Client: Which surface does this nanobody cover on its target, an acylphosphatase from Teratosphaeriaceae?

The target sequence is MSKRITYKVEGDVQGVNYRSFAVQKANGLNITGWAKNESDGTVGGEAQGDASSIDKFVEHLRMGPSAAKVSKVDHSDIETKNSDNGFER

The starting nanobody is DVQLQESGGGLVQAGGSLRLSCAASGSLSSDAIMGWWRQAPGKEREFVARIGSDGSTNLADSVKGRFTISIDSAENTLALQMNRLKPEDTAVYYCFAYDDDVYWGQGTQVTVSS

Co-folded model of the target and the binder:
């Protein structure tokens, strides 16, 4: 079953290749969506894929790349979309 | 697959101490990261501490100075020493290991009464 989330990653997560990490994990899980740095210092985005892949993606977001210090990941379900072009940063 | 089992949780009065342990079974890579996240009722899971394969540690600001993370090389177990516990430390504590995949334990309850 396909599922879409919005997410926000808190911590020391900008300037540490977080978005490239998210792209890598999303591609490995066949997830579409996007990630971007937010003005409040977080990384935010959307992700869509099958429900088990989304759960695994959120676990990877909690870990982050080695230079990141992730303190919290918030996420909520949102409406699916038909037209993502892969996972973008 | 890696399986993780936490132990050492329980009820403790504020100001007290607890030591959590996490035993790993299965194959982890030699560069895996291990650590702890916790989840209080009605809140999202939050980071507590991690230790890298090189022994470097990283702790959440809210627990620095009170918690210590270590690996007991003789026992091959991850430990979290929790001192000067506060009611806000009450949560289910989850051990994790991370290499190419993320592995979680089932959690152990820590309750700090005032």
């Amino acid at each position: 079953m396909s599922k879409r989330i919005t997410y926000k990653v808190e911590g020391d997560v900008q300037g540490v290749n977080y978005r490239s990490f998210a792209v890598q994990k999303a591609n490995g899980l066949n997830i579409t969506g996007w990630a971007k740095n937010e003005s409040d210092g977080t990384v935010g985005g959307e992700a869509q894929g099958d429900a088990s892949s989304i759960d695994k993606f959120v676990e990877h977001l909690r870990m982050g790349p080695s230079a990141a210090k992730v303190s919290k990941v918030d996420h909520s379900d949102i409406e699916t979309k038909n037209s993502d072009n892969g996972f973008e940063r | 697959d890696v399986q993780l089992q936490e132990s050492g949780g329980g009820l403790v009065q504020a100001g007290g101490s607890l030591r959590l342990s996490c035993a790993a079974s299965g194959s982890l890579s030699s560069d895996a990261i291990m650590g702890w996240w916790r989840q209080a009722p009605g809140k999202e899971r939050e980071f507590v501490a991690r230790i890298g394969s090189d022994g470097s540690t990283n702790l959440a600001d809210s627990v620095k100075g009170r918690f210590t993370i270590s690996i007991d090389s003789a026992e091959n177990t991850l430990a979290l020493q929790m001192n000067r516990l506060k009611p806000e430390d009450t949560a289910v504590y989850y051990c994790f290991a991370y290499d190419d995949d993320v592995y979680w334990g089932q959690g152990t309850q820590v309750t700090v009464s005032s």

Consultant: It covers a helix carrying target Glu59, His60, Arg62 and Met63, the following loop, and a strand from Lys69 to Asp74. Numbering is sequential along each chain, not an antibody scheme. Every structure and binding outcome here is a prediction from modelling, not a measurement.

Client: The starting design is our reference, and round one pairs Arg50Ile with Tyr98Leu. Binder Arg50, in CDR2, hydrogen-bonds to the backbone of target Met63 and Ala68. Tyr98, in CDR3, hydrogen-bonds to target His60 and rests against it and Met63. Might this variant bind more poorly?

Consultant: Yes, poorer binding is expected, and no reliable pose emerges. Neither new side chain can hydrogen-bond, which may matter, but the two mutations cannot be judged separately.

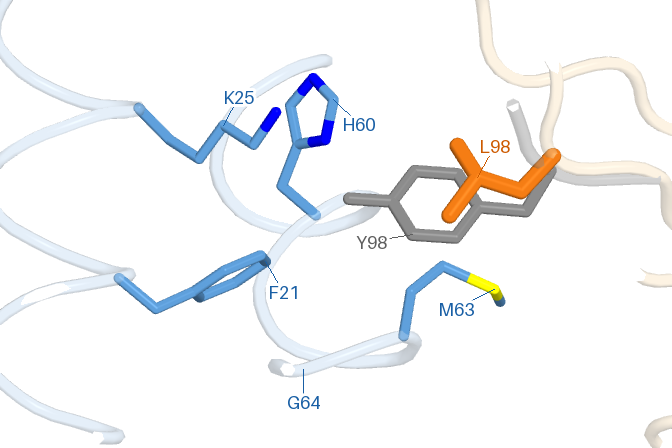
Tyr98Leu laid onto the earlier pose near target His60 and Met63, with the old side chain gray, the new one orange and target residues blue. Throughout, dashed lines are the polar contacts of just the one model drawn; only those that persist from model to model count as bonds in the text.

Client: Val102Phe changes a CDR3 residue that lies against target Glu59 and Met63. Is it worse than the reference?

Consultant: Yes, it is predicted to be worse. Its placement is uncertain, but an aromatic ring may be too bulky against the helix.

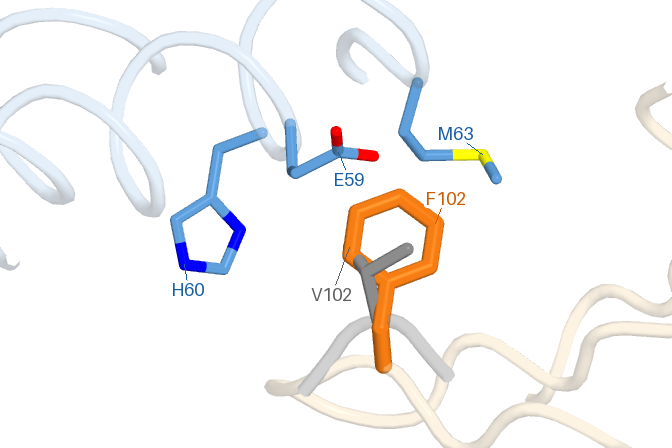
Val102Phe beside target Glu59, His60 and Met63.

Client: Take Asp100Gln with Val102Asn. Binder Asp100, in CDR3, only grazes target His60, while Val102 meets Glu59 and Met63. Is the result a worse binder?

Consultant: Yes, it binds worse in the prediction, with no dependable pose. A polar asparagine may suit the methionine poorly, though this pairing cannot assign blame.

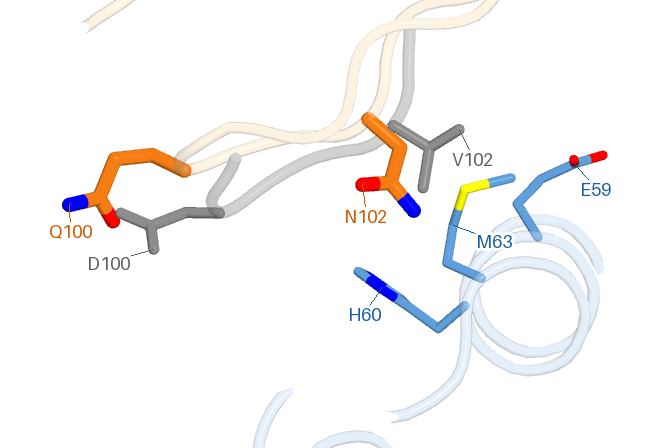
Val102Asn and Asp100Gln laid onto the earlier pose near target Glu59, His60 and Met63.

Client: Binder Phe96, in CDR3, presses on target Met63. Might Phe96Trp weaken binding?

Consultant: Yes, weaker binding is expected, and the model cannot place the binder with confidence. Aromatic rings generally pair well with methionine, but the larger indole may not fit here.

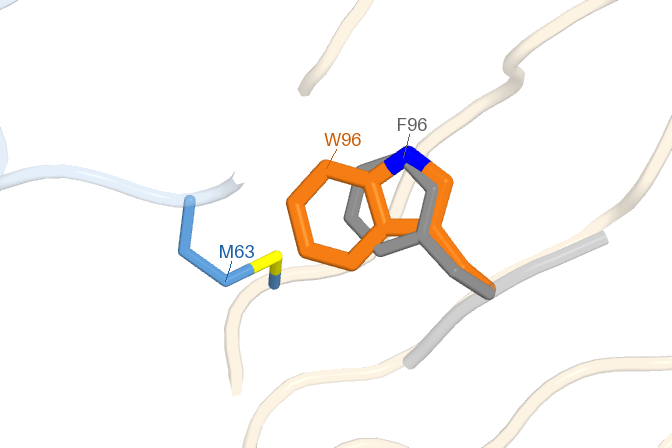
Phe96Trp beside target Met63.

Client: Is Val102Ile, at the binder's contact with target Glu59 and Met63, worse than the reference?

Consultant: Yes, it is computed to be worse, without a trustworthy pose. Isoleucine keeps valine's branching and adds just one carbon, so the site seems particular about shape.

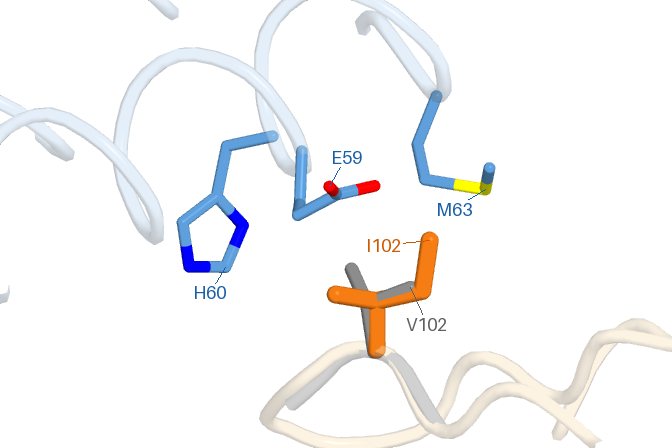
Val102Ile laid onto the earlier pose near target Glu59, His60 and Met63.

Client: With Val102His replacing that same valine against target Glu59 and Met63, do we have a worse binder?

Consultant: Yes, predicted binding is worse, and the pose is unresolved. Histidine could in principle hydrogen-bond to glutamate, but a flat, polar ring probably substitutes poorly for compact hydrophobic packing.

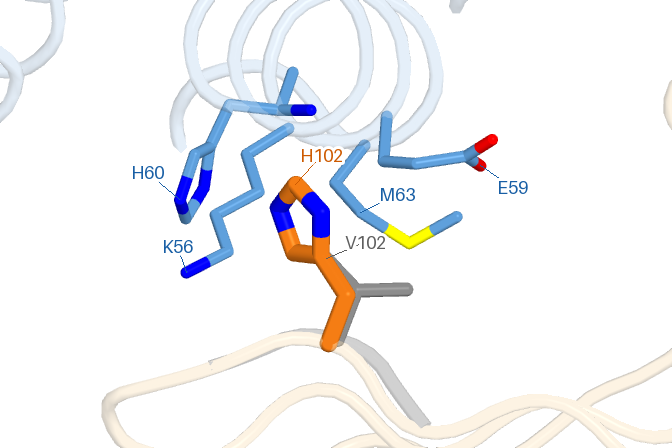
Val102His with target Lys56, Glu59, His60 and Met63.

Client: Phe96Ser puts a small polar residue where the binder's ring meets target Met63. Might it bind more poorly?

Consultant: Yes, poorer binding is expected. No convincing pose appears, and serine plausibly leaves the methionine without enough nonpolar cover.

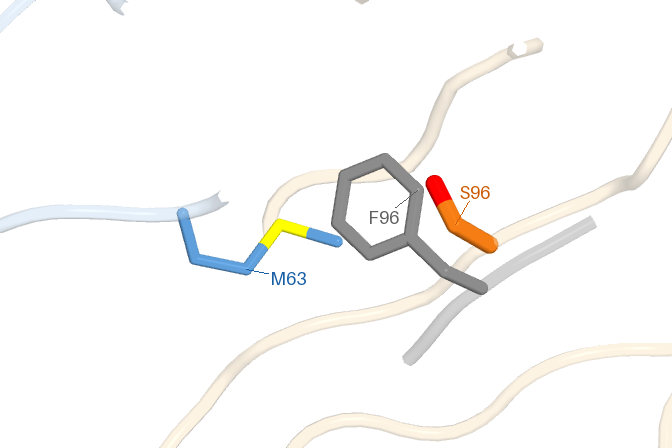
Phe96Ser beside target Met63.

Client: Is Phe96Ile, a branched hydrophobic residue at that contact with target Met63, worse than the reference?

Consultant: Yes, it is modelled as worse, again with uncertain placement. Taken with tryptophan and serine, this suggests that phenylalanine's size and flat shape matter beyond hydrophobicity.

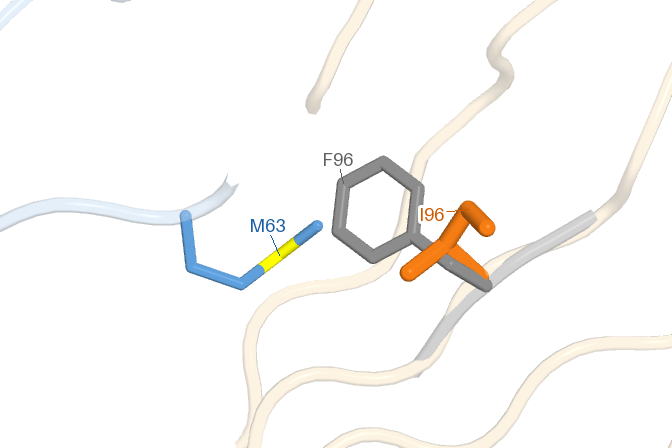
Phe96Ile laid onto the earlier pose near target Met63.

Client: Now Asp100Gln alone, where the binder's aspartate brushes target His60. Is this a worse binder?

Consultant: No, it is predicted to bind better, and it becomes the reference. Gln100 only skims target Lys25 and His60, while binder Tyr98 keeps its hydrogen bond to His60 but stops packing against it. These contacts do not explain the gain, though shedding a negative charge may help. The result points to Val102Asn as the liability in the earlier pair.

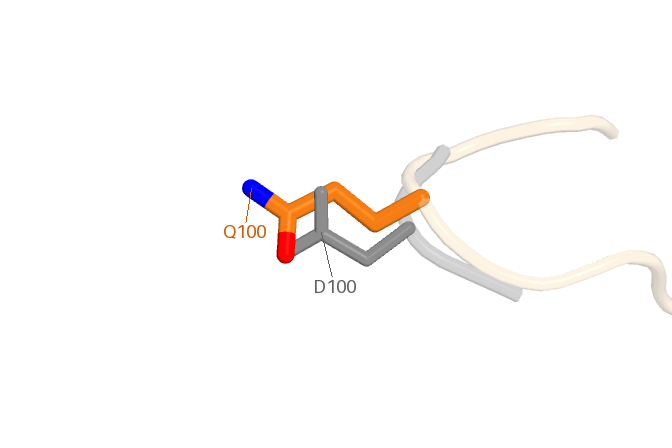
Asp100Gln, with no target residue close enough to be drawn.

Client: In this reference, binder Arg50 hydrogen-bonds to the backbone of target Ala68. Might Arg50Gln bind more poorly?

Consultant: No, binding should be similar, and the reference keeps arginine. Gln50 makes no persistent target contact, so that hydrogen bond appears dispensable in this design.

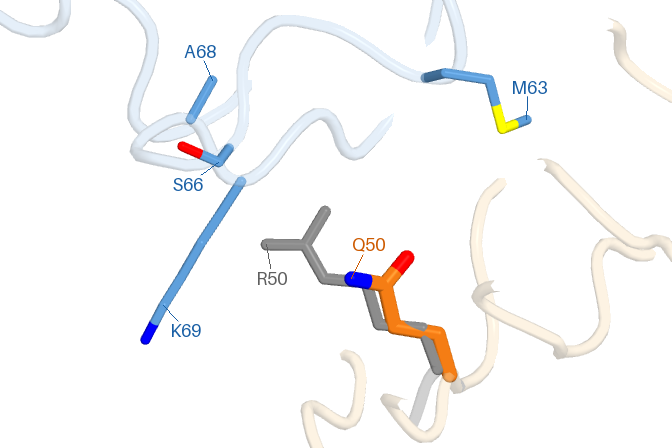
Arg50Gln with target Met63, Ser66, Ala68 and Lys69.

Client: Binder Tyr98 hydrogen-bonds to target His60 and leans on Met63. Is Tyr98Arg worse than the reference?

Consultant: Yes, far worse by prediction, with no credible pose. Arginine can donate hydrogen bonds, but it is flexible and charged. The site probably favors a rigid ring with a polar tip, which leucine also lacked.

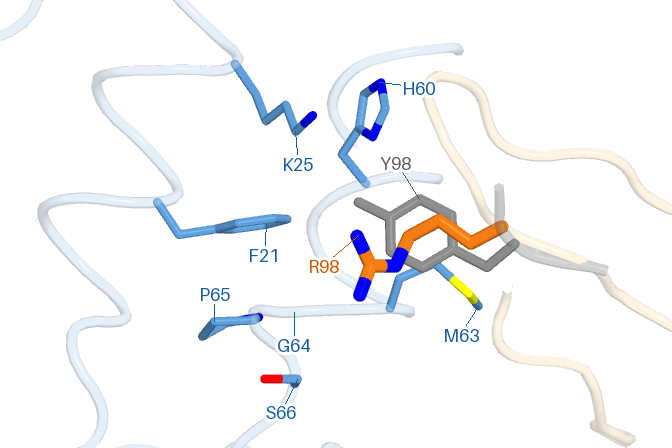
Tyr98Arg with nearby target residues including Lys25, His60 and Met63.

Client: Ile33Arg changes a CDR1 residue with no lasting target contact. Does it make a worse binder?

Consultant: No, it binds better in the model and becomes the reference. Arg33 hydrogen-bonds to the backbone of target Met63 and Gly64. Carbonyls at a helix end are often exposed, and arginine's long reach and positive charge likely suit them. Binder Tyr98 also regains its packing on target His60, and binder Arg50 now touches target Lys69.

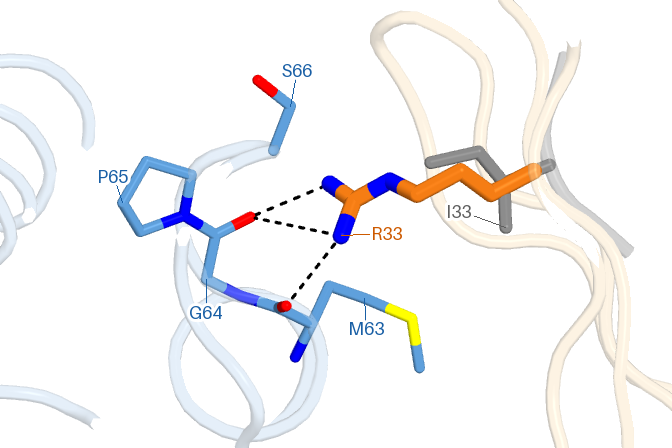
Ile33Arg beside target Met63, Gly64, Pro65 and Ser66.

Client: Consider Asn58Thr with Leu59Phe in CDR2. Binder Asn58 rests on target Lys69, and binder Leu59 has no regular contact. Might this variant bind more poorly?

Consultant: No, it should bind better, and both mutations enter the reference. Thr58 still lies against target Lys69, Phe59 hydrogen-bonds to that lysine through its own backbone, and binder Asp61 gains a salt bridge to it. Binder Arg50 leaves Lys69 and adds a hydrogen bond to target Ser66's backbone. Better seating around the lysine may outweigh binder Glu44 approaching the like-charged target Asp74. Neither mutation can take the credit alone.

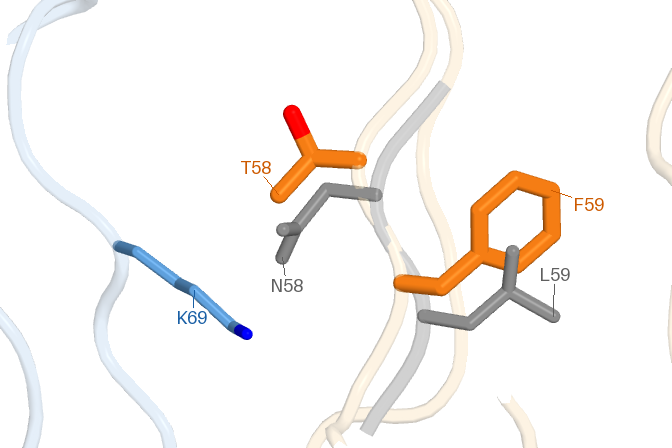
Asn58Thr and Leu59Phe beside target Lys69.

Client: Binder Arg50 now hydrogen-bonds to the backbone of target Ser66 and Ala68. Is Arg50Met worse than the reference?

Consultant: Yes, it is predicted to be worse. Met50 holds no stable contact, although binder Trp37 gains one with target Val70. Losing both hydrogen bonds may be the cost. Since glutamine was tolerated earlier without a contact, either polarity helps here or arginine matters more in this design.

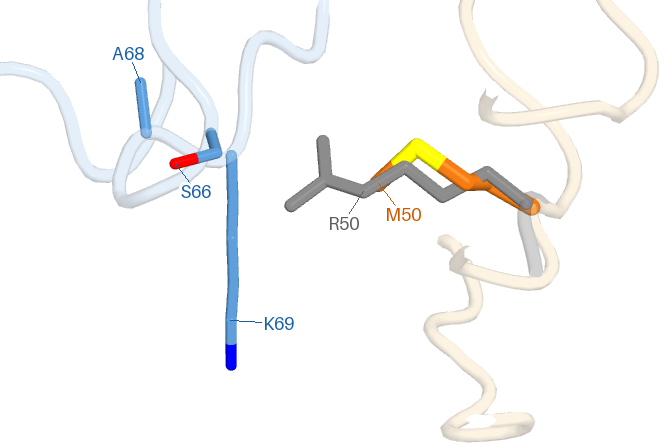
Arg50Met with target Ser66, Ala68 and Lys69.

Client: Val102Ala shortens the binder side chain that meets target Glu59 and Met63. Is that a worse binder?

Consultant: Yes, computed binding is worse. Ala102 scarcely reaches Glu59 and loses Met63. With larger and polar replacements also faring worse, valine seems to fill the space best.

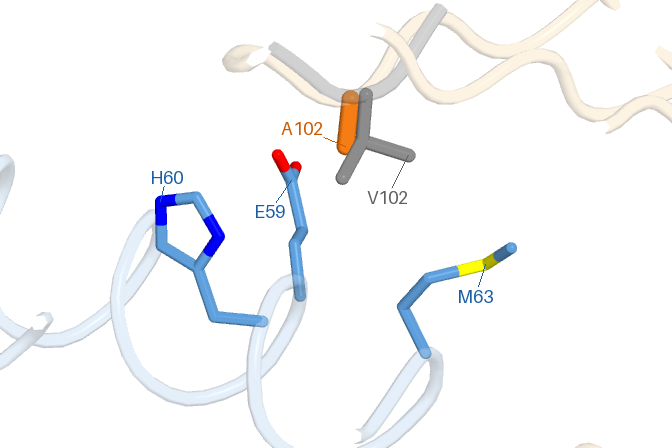
Val102Ala beside target Glu59, His60 and Met63.

Client: Take Arg33Gln with Gln100Asp. Binder Arg33 bonds to the backbone of target Met63 and Gly64, while Gln100 lightly touches target Lys25 and His60. Might this variant bind more poorly?

Consultant: Yes, much poorer binding is expected. Gln33 has no consistent contact, and Asp100 merely grazes His60. Losing the backbone bonds probably hurts, but restoring aspartate also undoes an earlier gain, so their shares are unknown.

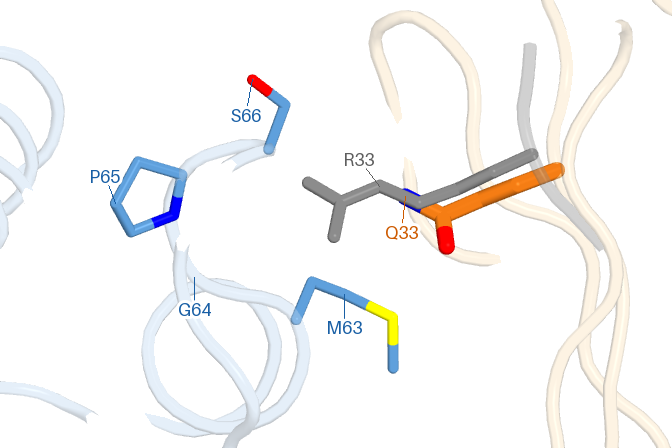
Arg33Gln with target Met63, Gly64, Pro65 and Ser66.

Client: Which design comes out best overall?

Consultant: The one carrying Ile33Arg, Asn58Thr, Leu59Phe and Asp100Gln. It is predicted to bind far better than the start, with moderate confidence in the interface.

Its sequence is DVQLQESGGGLVQAGGSLRLSCAASGSLSSDARMGWWRQAPGKEREFVARIGSDGSTTFADSVKGRFTISIDSAENTLALQMNRLKPEDTAVYYCFAYDQDVYWGQGTQVTVSS

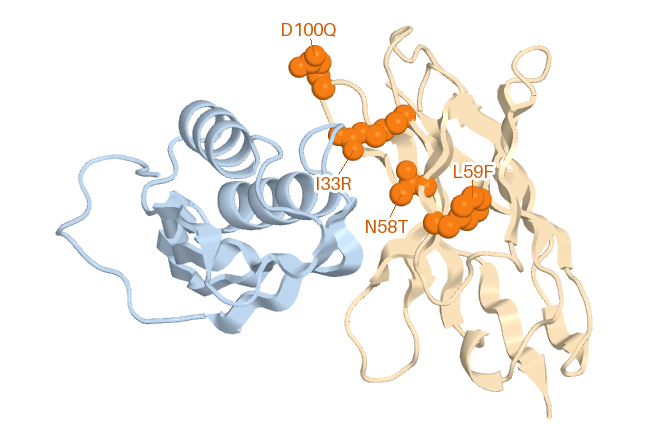
The whole final complex, with the target pale blue, the binder pale orange and side chains that differ from the start as orange spheres.

Client: What does this target want from a binder?

Consultant: The predictions favor closely fitted hydrophobic cover for target Met63: phenylalanine at binder position 96, tyrosine at 98 and valine at 102. Tyr98 also hydrogen-bonds to target His60. Binder Trp104, never varied, joins that cover and hydrogen-bonds to target Glu59.

For the backbone at the helix end and in the loop, they favor long hydrogen-bond donors, with arginine at binder position 33 and, less decisively, at 50. Position 100 does better with glutamine than aspartate.

Along the strand, they favor binder Thr58 and Phe59 together, with Asp61 pairing with target Lys69. The binder's framework supplies untested support: Trp37 lies against target Arg62, Ser71 and Lys72, and Phe47 makes a backbone hydrogen bond with Ser71. Like charges remain close, binder Glu44 to target Asp74 and binder Lys64 to target Lys69, at unknown cost.

They argue against resizing or adding polarity at binder positions 96 and 102, putting arginine at 98, or putting methionine at 50.